Scientist: The surface this nanobody covers combines a short stretch of helix, several strands and loops rich in aromatic side chains. It belongs to a bacterial ribosomal-protein-alanine N-acetyltransferase.

The target sequence is: MSEESWGEPTPGAFGQGLTVRRARPEDLDAIMAVETRAHHHPWQRESFAREFTLEWSRIWVVCADDEIAGFLAFWRVLDELHILDVAVHPDFQRRGIARALLQMLLALGQAHEVVAVLLEVRVSNAPALGLYKSLGFKRMGRRKRYYEDGEDAWVMCAELG

The starting nanobody, numbered sequentially rather than by an antibody scheme, is: EVQLVESGGGLVQPGRSLTLSCAASGFTISRRAMGWYRQAPGKQRELVAAILGNQTNYADSVKGRFTISRDNAKNSIYLQMNSLRPEDTALYYCARIGPNPNYPNGNYWGQGTQVTVSS

Here is the predicted structure of the unmutated complex.
């Protein structure tokens, strides 16, 4: 992939009536709808709006027909990818959407000579921890009082070689 | 230990220029997203300019007037502020931007330098 096309999701990664594409600013309300339904502590709308202005930021959306079923937001920082947020609307959960998005990101990283994919996750979020471990992420550190309510984060990393 | 030390703030008349400097220690700035934030009285802290590798980003309110730059040899970033306006009055912070911009507790912050634009 060229530098100008970096961060485009690979076509055909999803089946079962689901498609994936890069998000557009017009998707902001739908992204917020997913975010507020999927997370106890959702991002603010302005935070997502800001991501559309950053050249190193990408948001992927998974669509079921005209509905946004889930999304993945990430940064490219030199030879690393930083996962910022992943969410799946409750009506579409347990279909492997989050796993598929993360697998696509790992594949993107390998195609662009990325050496690591990193994320933070609440220490209390056992389901997310299980998902990330199943994809090869390992705990590499802890950030104290990382979240606005004072909860710590695990820092996790998937090395790509 | 990570430290960021800002300098160059002051009181200036509208239309004038200032250059802010930020010296970093405890890490190499060339490998991190770095930025300038500002906080006006009664407002939330906002990103003014960011630099990552060869890429920069600016708030709409400062595009064409402000320029962020980096000197890797001095481990420093700068903010050239031209055509200053009263609404640019704020406490300006240098930051090493954390891995997730929505969690500012992952950022490292300087102490800030005051810029006051007043007639």
């Amino acid at each position: 992939m060229s530098e100008e096309s970096w961060g485009e999701p690979t076509p055909g990664a999803f089946g079962q009536g689901l498609t994936v594409r890069r998000a557009r600013p017009e998707d902001l309300d739908a992204i917020m709808a997913v975010e507020t339904r999927a997370h106890h502590h959702p991002w603010q709308r302005e935070s997502f709006a800001r991501e559309f202005t950053l050249e190193w930021s990408r948001i992927w959306v998974v669509c079921a027909d005209d509905e946004i079923a889930g999304f993945l937001a990430f940064w490219r920082v030199l030879d690393e990818l930083h996962i910022l947020d992943v969410a799946v609307h409750p009506d579409f959960q347990r279909r492997g959407i989050a796993r598929a998005l993360l697998q696509m990101l790992l594949a993107l990283g390998q195609a662009h000579e990325v050496v690591a994919v990193l994320l933070e996750v609440r220490v209390s979020n056992a389901p997310a921890l299980g998902l990330y471990k199943s994809l090869g992420f390992k705990r590499m550190g802890r950030r104290k009082r990382y979240y606005e309510d004072g909860e710590d984060a695990w820092v996790m990393c998937a090395e790509l070689g | 230990e990570v430290q960021l030390v800002e300098s160059g703030g002051g009181l200036v008349q509208p239309g004038r220029s200032l250059t802010l400097s930020c010296a970093a220690s405890g890490f190499t700035i060339s490998r991190r997203a770095m930025g300038w934030y500002r906080q006006a009285p009664g407002k939330q802290r906002e990103l003014v300019a960011a630099i990552l590798g060869n890429q920069t980003n600016y708030a709409d309110s400062v595009k064409g007037r402000f320029t962020i730059s980096r000197d890797n040899a001095k481990n420093s970033i700068y903010l050239q502020m031209n055509s200053l306006r009263p609404e640019d009055t704020a406490l300006y912070y240098c930051a090493r931007i954390g891995p997730n911009p929505n969690y500012p507790n992952g950022n490292y912050w300087g102490q800030g330098t005051q810029v006051t634009v007043s007639s």

Colleague: The structures, and the direction of every change in binding, come from computation and have no measurement behind them. Each trial alters the best design so far, called the template, and is compared with it.

Scientist: What happens with Asn57→Lys, in the binder's CDR2 loop?

Colleague: Asn57 hydrogen-bonds to the backbone of target Thr53 and rests against Leu54 and Trp56. The mutant ranks far worse, so Asn stays. Lysine cannot be placed reliably in the model, but plausibly its long, charged side chain cannot replace a short amide bonding to backbone.

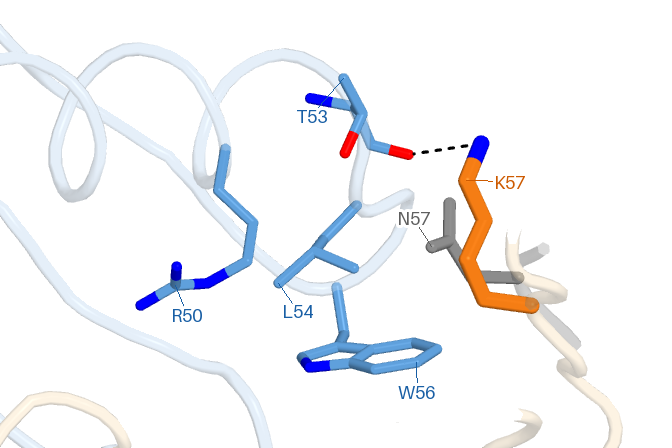
Asn57→Lys near target Arg50, Thr53, Leu54 and Trp56, with the old side chain gray, the new one orange and target residues blue. Here and below, any dashes link polar atoms that lie close in one sampled model; a bond that most other predictions lack is treated as absent in the text.

Scientist: And Ile97→Leu, in CDR3?

Colleague: Ile97 lies against target Trp75. Predicted affinity falls. Leucine only grazes that ring, and the binder shifts, gaining contacts through CDR1 while its Pro99 leaves target His82, Glu120 and Arg143. Where the side chain branches seems to matter, even at equal size.

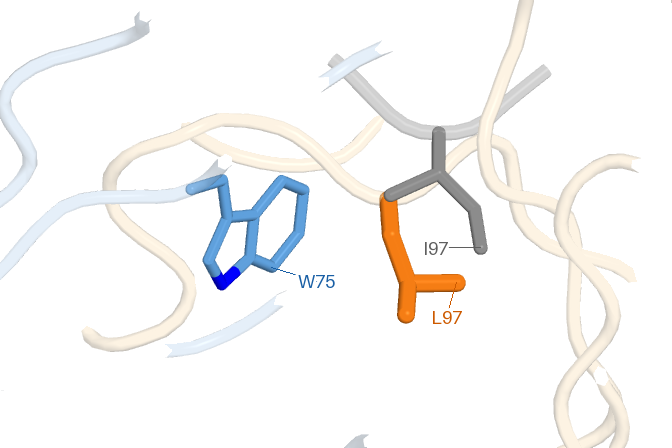
Ile97→Leu beside target Trp75.

Scientist: Further along CDR3, what does Tyr103→Arg do?

Colleague: Tyr103 hydrogen-bonds to target Trp43 and leans on Tyr146 and Tyr147. This design is predicted to bind worse. Arginine keeps only Tyr146, and the pose shifts much as before. A long cation may be a poor match for this aromatic patch.

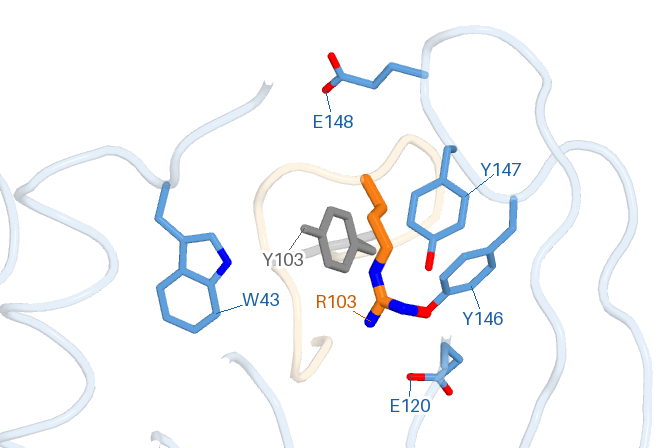
Tyr103→Arg among target Trp43, Tyr146 and Tyr147.

Scientist: How does Arg31→Gly fare in CDR1?

Colleague: Arg31 sits against target Leu78. The mutation is predicted to destabilize the complex, leaving the starting design as the template. Glycine hardly reaches target Val77 and Leu78, and binder Pro99 loses target Arg143. Arginine's hydrocarbon stem probably supplies useful packing.

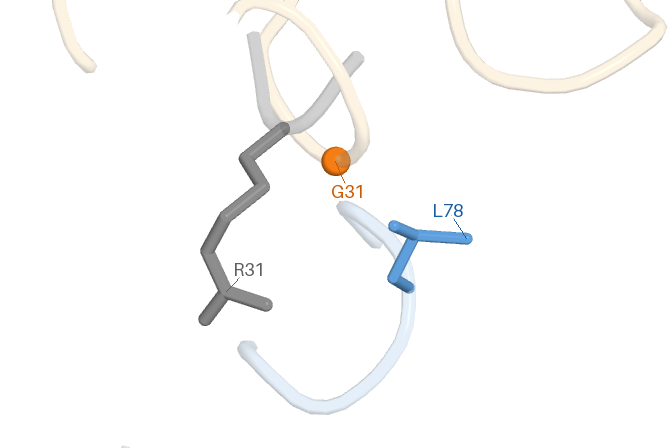
Arg31→Gly next to target Leu78.

Scientist: What about Pro99→Met together with Asn107→Asp, both in CDR3?

Colleague: Pro99 touches target His82, Glu120 and Arg143, while Asn107 has no lasting partner. The pair ranks better and becomes the template. Met99 settles against target Trp75, His82 and Leu84, and Asp107 forms a salt bridge with target Arg50.

The pose also moves. Binder Arg31 pairs with target Glu80, and binder Ala33 meets target Trp56 and Trp75, though binder Asn100 and Pro101 lose target Leu84 and Trp75, respectively. Flexible hydrophobic packing and charge pairing could both help, and this trial cannot separate them.

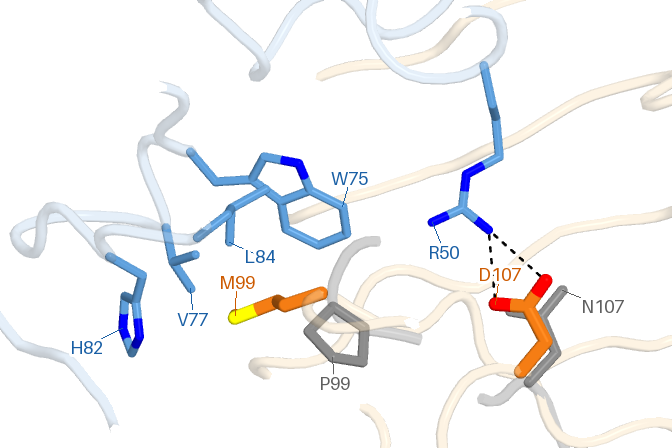
Pro99→Met and Asn107→Asp near target Arg50, Trp75, His82 and Leu84, with the old binder overlaid on the new pose.

Scientist: On that template, what comes of Tyr103→Ser?

Colleague: Tyr103 now rests on target Tyr146 and Tyr147. Predicted affinity rises, and serine is carried forward. It still touches Tyr146 and adds a hydrogen bond to its backbone, although binder Pro104 loses that residue. A short hydroxyl may reach backbone in a way that tyrosine and arginine cannot.

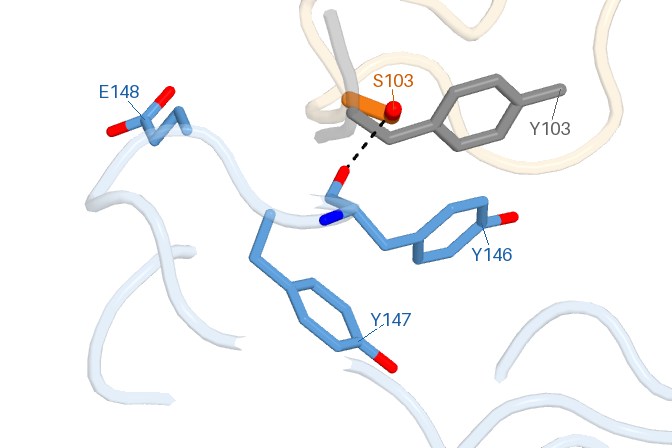
Tyr103→Ser alongside target Tyr146, Tyr147 and Glu148.

Scientist: Suppose Thr56→Ile in CDR2 comes with Met99→Pro?

Colleague: Thr56 just brushes target Glu55, and Met99 covers target Trp75, His82 and Leu84. The combination is predicted to bind far worse and is dropped. Ile56 remains peripheral, while proline retains only Trp75. Lost packing at 99 is the likelier cause, though neither mutation is tested alone.

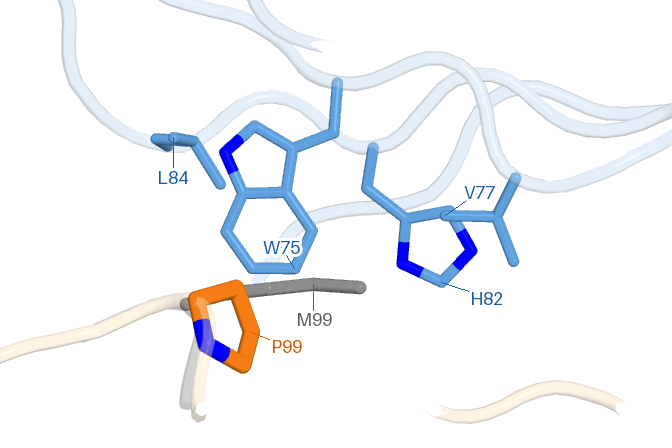
Met99→Pro facing target Trp75, Val77, His82 and Leu84.

Scientist: What is the effect of Ala50→Leu in CDR2?

Colleague: Binder Ala50 contacts target Trp56. Leucine ranks worse, so alanine remains. The new side chain touches the same ring, and the contacts do not explain the difference.

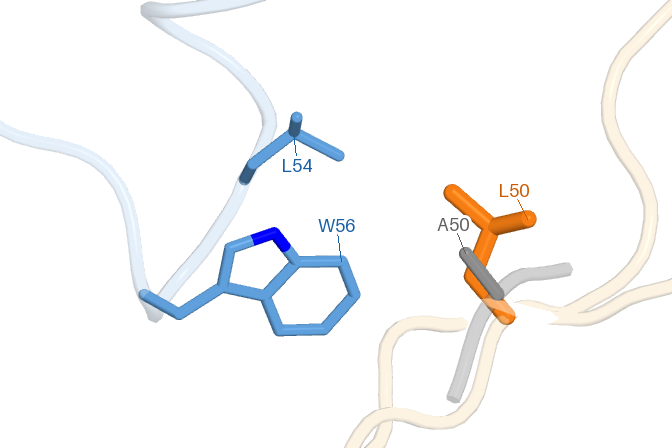
Ala50→Leu near target Leu54 and Trp56.

Scientist: And Leu52→Ile in CDR2, paired with Ser103→Ile?

Colleague: Leu52 lies on target Trp56 and Val77, and Ser103 bonds to the backbone of target Tyr146. Predicted affinity falls sharply, and neither is kept. Ile52 adds target Trp75 and Ile103 adds target Tyr147, but serine's hydrogen bond disappears, as does a backbone bond between binder Asn102 and target Glu148. Those polar losses may outweigh the extra packing, although altered branching at 52 could also contribute.

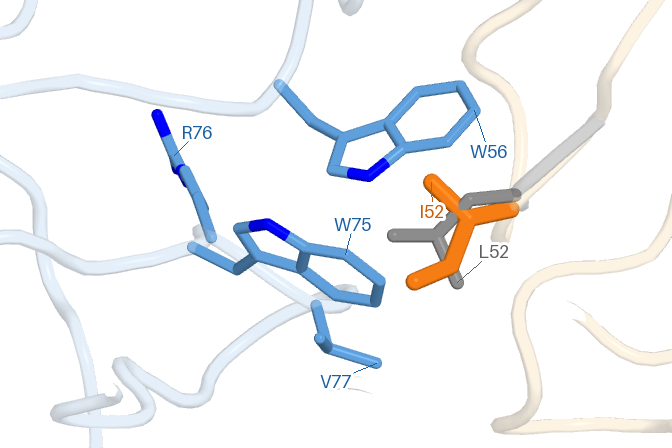
Leu52→Ile amid target Trp56, Trp75, Arg76 and Val77.

Scientist: How about Ser30→Leu in CDR1 with Gln55→Asp in CDR2?

Colleague: Ser30 skims target Leu78, and Gln55 rests on target Trp56. Together the mutations are predicted to stabilize the complex, and both enter the template. Leu30 still only skims Leu78, Asp55 touches target Glu55 as well as Trp56, and binder Arg31 gains target Val77. Nearby target Arg76 might favor an acid, but neither mutation can be credited alone.

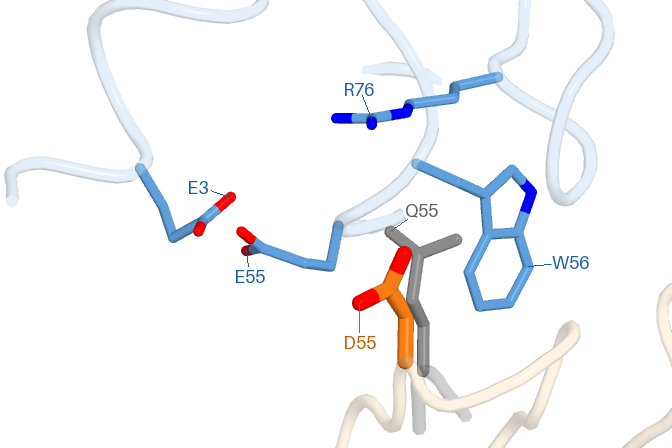
Gln55→Asp with target Glu3, Glu55, Trp56 and Arg76.

Scientist: What follows from Arg31→Gln plus Ala50→Trp?

Colleague: Arg31 now lies along target Val77 and Leu78 and forms salt bridges with Asp79 and Glu80, while Ala50 meets target Trp56. The design ranks far worse and is set aside. In a shifted pose, Gln31 reaches target Trp56 and the Arg76 backbone, and Trp50 lies against target Arg50. Binder Ala33 loses target Trp56 and Trp75, and framework Tyr37 loses its hydrogen bond to Arg50. Lost charge pairing, added bulk or both could be responsible.

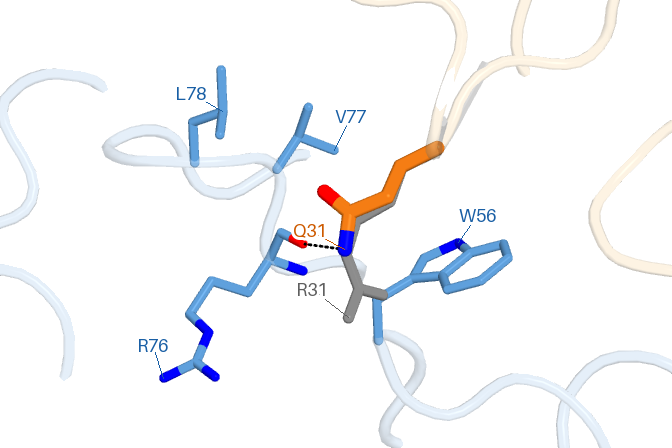
Arg31→Gln near target Trp56, Arg76, Val77 and Leu78, with the old binder superimposed on the new pose.

Scientist: Where does Asp55→Tyr land?

Colleague: Binder Asp55 touches target Glu55 and Trp56. Predicted affinity is about unchanged, so the template keeps aspartate. Tyrosine holds those contacts and hydrogen-bonds to target Trp6, suggesting a tolerant position where an extra bond adds little.

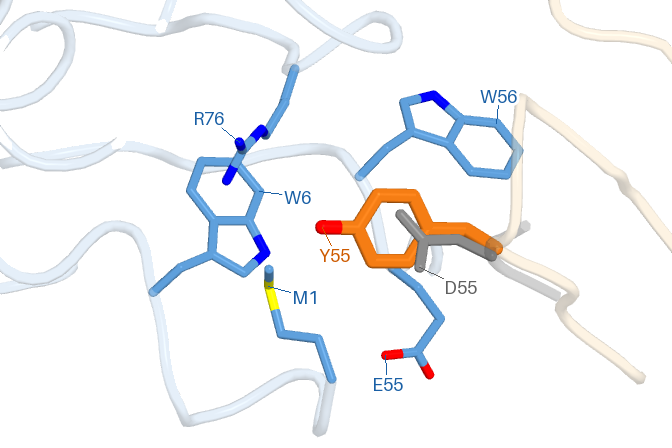
Asp55→Tyr beside target Trp6, Glu55, Trp56 and Arg76.

Scientist: And Leu52→Phe on its own?

Colleague: In this template, Leu52 nestles among target Trp56, Trp75 and Val77. The mutant is predicted to bind far worse. Phenylalanine has the same neighbors, but binder Arg31 loses Val77, and binder Tyr37 loses its bond to target Arg50. The larger ring may push adjacent contacts out of place.

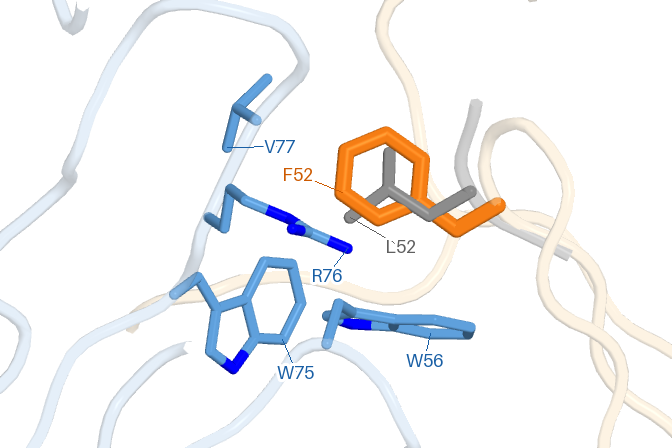
Leu52→Phe among target Trp56, Trp75 and Val77.

Scientist: What does Met99→Trp bring?

Colleague: Met99 spans target Trp75, His82 and Leu84 on the strands. Predicted affinity falls, and methionine stays. Tryptophan keeps those partners, reaches target Glu120 and hydrogen-bonds to Tyr146, yet binder Asn102 loses target Trp43 and the Pro42 backbone. Accommodating the rigid ring may cost CDR3 more than the new contacts return.

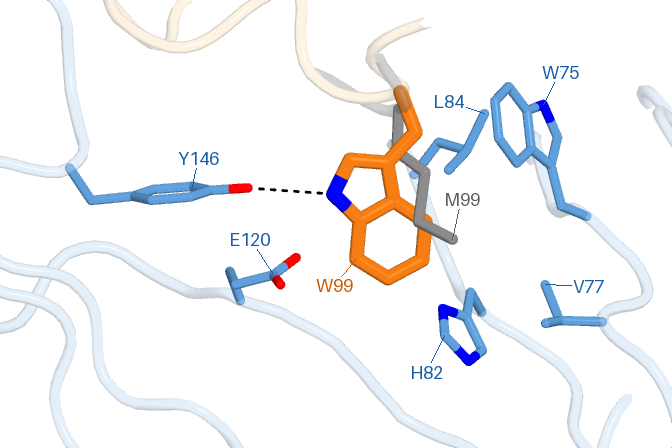
Met99→Trp with target Trp75, His82, Leu84, Glu120 and Tyr146.

Scientist: How does Gly106→Tyr in CDR3 turn out?

Colleague: Gly106 makes no consistent contact with the target. The mutant ranks better and becomes the template. Tyrosine lies against target Arg50 and hydrogen-bonds to it, as suits a ring bearing a hydroxyl. That apparently outweighs binder Asn57 losing its bond to the backbone of target Glu55, and binder Asn102 losing target Pro42 and Trp43.

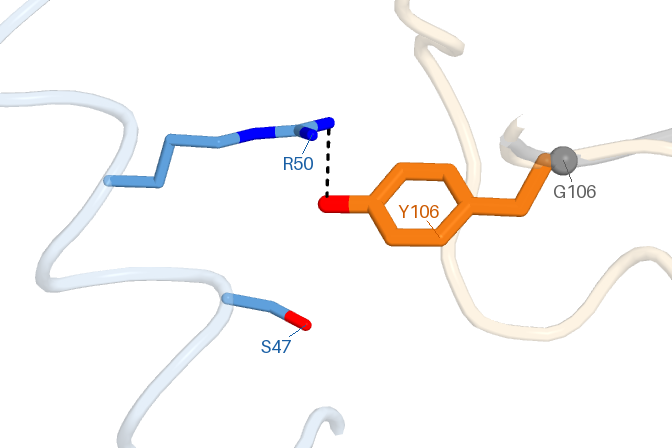
Gly106→Tyr next to target Ser47 and Arg50.

Scientist: What about Asn102→Arg in the same loop?

Colleague: Asn102 bonds to the backbone of target His41, and its own backbone pairs with that of target Glu148. The design ranks about the same, so asparagine is retained. Arginine preserves those bonds, adds salt bridges to target Glu35 and Asp85, and contacts His39, His41, Trp43 and Tyr147. The cost of stripping water from these charges may cancel the gain, and binder Asp55 also comes near the like-charged target Glu3.

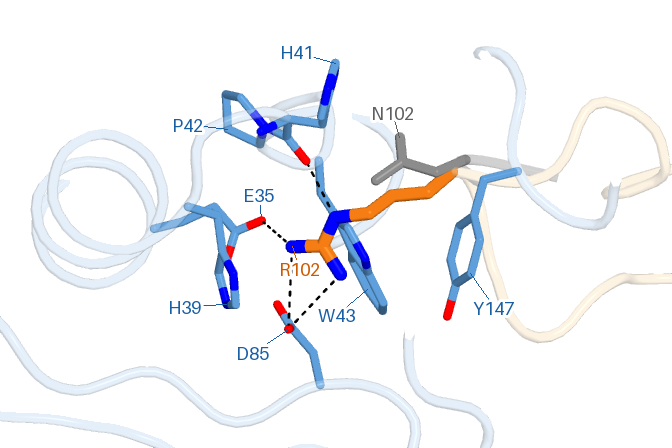
Asn102→Arg amid target Glu35, His39, His41, Trp43, Asp85 and Tyr147.

Scientist: And Gly98→Tyr, also in CDR3?

Colleague: Gly98 hydrogen-bonds through its backbone to target Arg50. The mutation is predicted to destabilize the complex greatly and is not kept. That bond survives, but binder Tyr37 and Tyr106 both lose hold of Arg50. The added ring probably disrupts their arrangement around it.

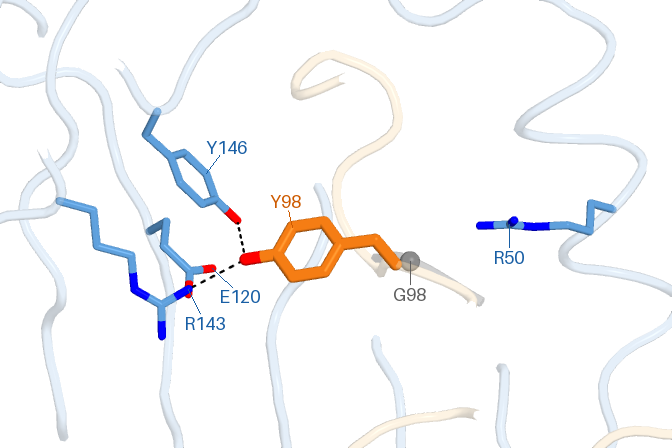
Gly98→Tyr near target Arg50, Glu120, Arg143 and Tyr146.

Scientist: Which design is best overall?

Colleague: The one carrying Ser30→Leu, Gln55→Asp, Pro99→Met, Tyr103→Ser, Gly106→Tyr and Asn107→Asp. It ranks far better than the start, and its interface is predicted with confidence.

Its sequence is: EVQLVESGGGLVQPGRSLTLSCAASGFTILRRAMGWYRQAPGKQRELVAAILGNDTNYADSVKGRFTISRDNAKNSIYLQMNSLRPEDTALYYCARIGMNPNSPNYDYWGQGTQVTVSS

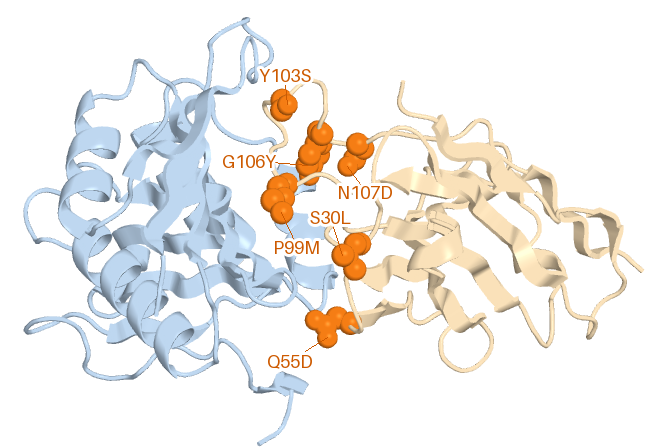
The final complex, with the target pale blue, the binder pale orange and side chains that differ from the start as orange spheres.

Scientist: So what does this target want from a binder?

Colleague: The predictions favor surrounding target Arg50 with the binder's Tyr37, Tyr106, acidic Asp107 and the backbone of Gly98. Across the hydrophobic surface of target Trp56, Trp75, Val77 and Leu84, they favor closely fitted nonpolar side chains: alanine at binder 33 and 50, leucine at 52 and flexible methionine at 99, with isoleucine preferred to leucine at 97.

Short polar side chains suit the target's loop backbone, as with binder Asn57, Asn102 and Ser103, while binder Arg31 supplies both packing and a positive charge for target Asp79 and Glu80. Binder Asp55 pairs with target Arg76 in the final model, though position 55 tolerates tyrosine, just as 102 tolerates arginine.

The predictions argue against extra bulk at binder 50, 52 and 98, tryptophan at 99, long cations at 57 and 103, and removing the side chain at 31. Added contacts alone are a poor guide here, because what a mutation costs elsewhere in the interface can matter as much.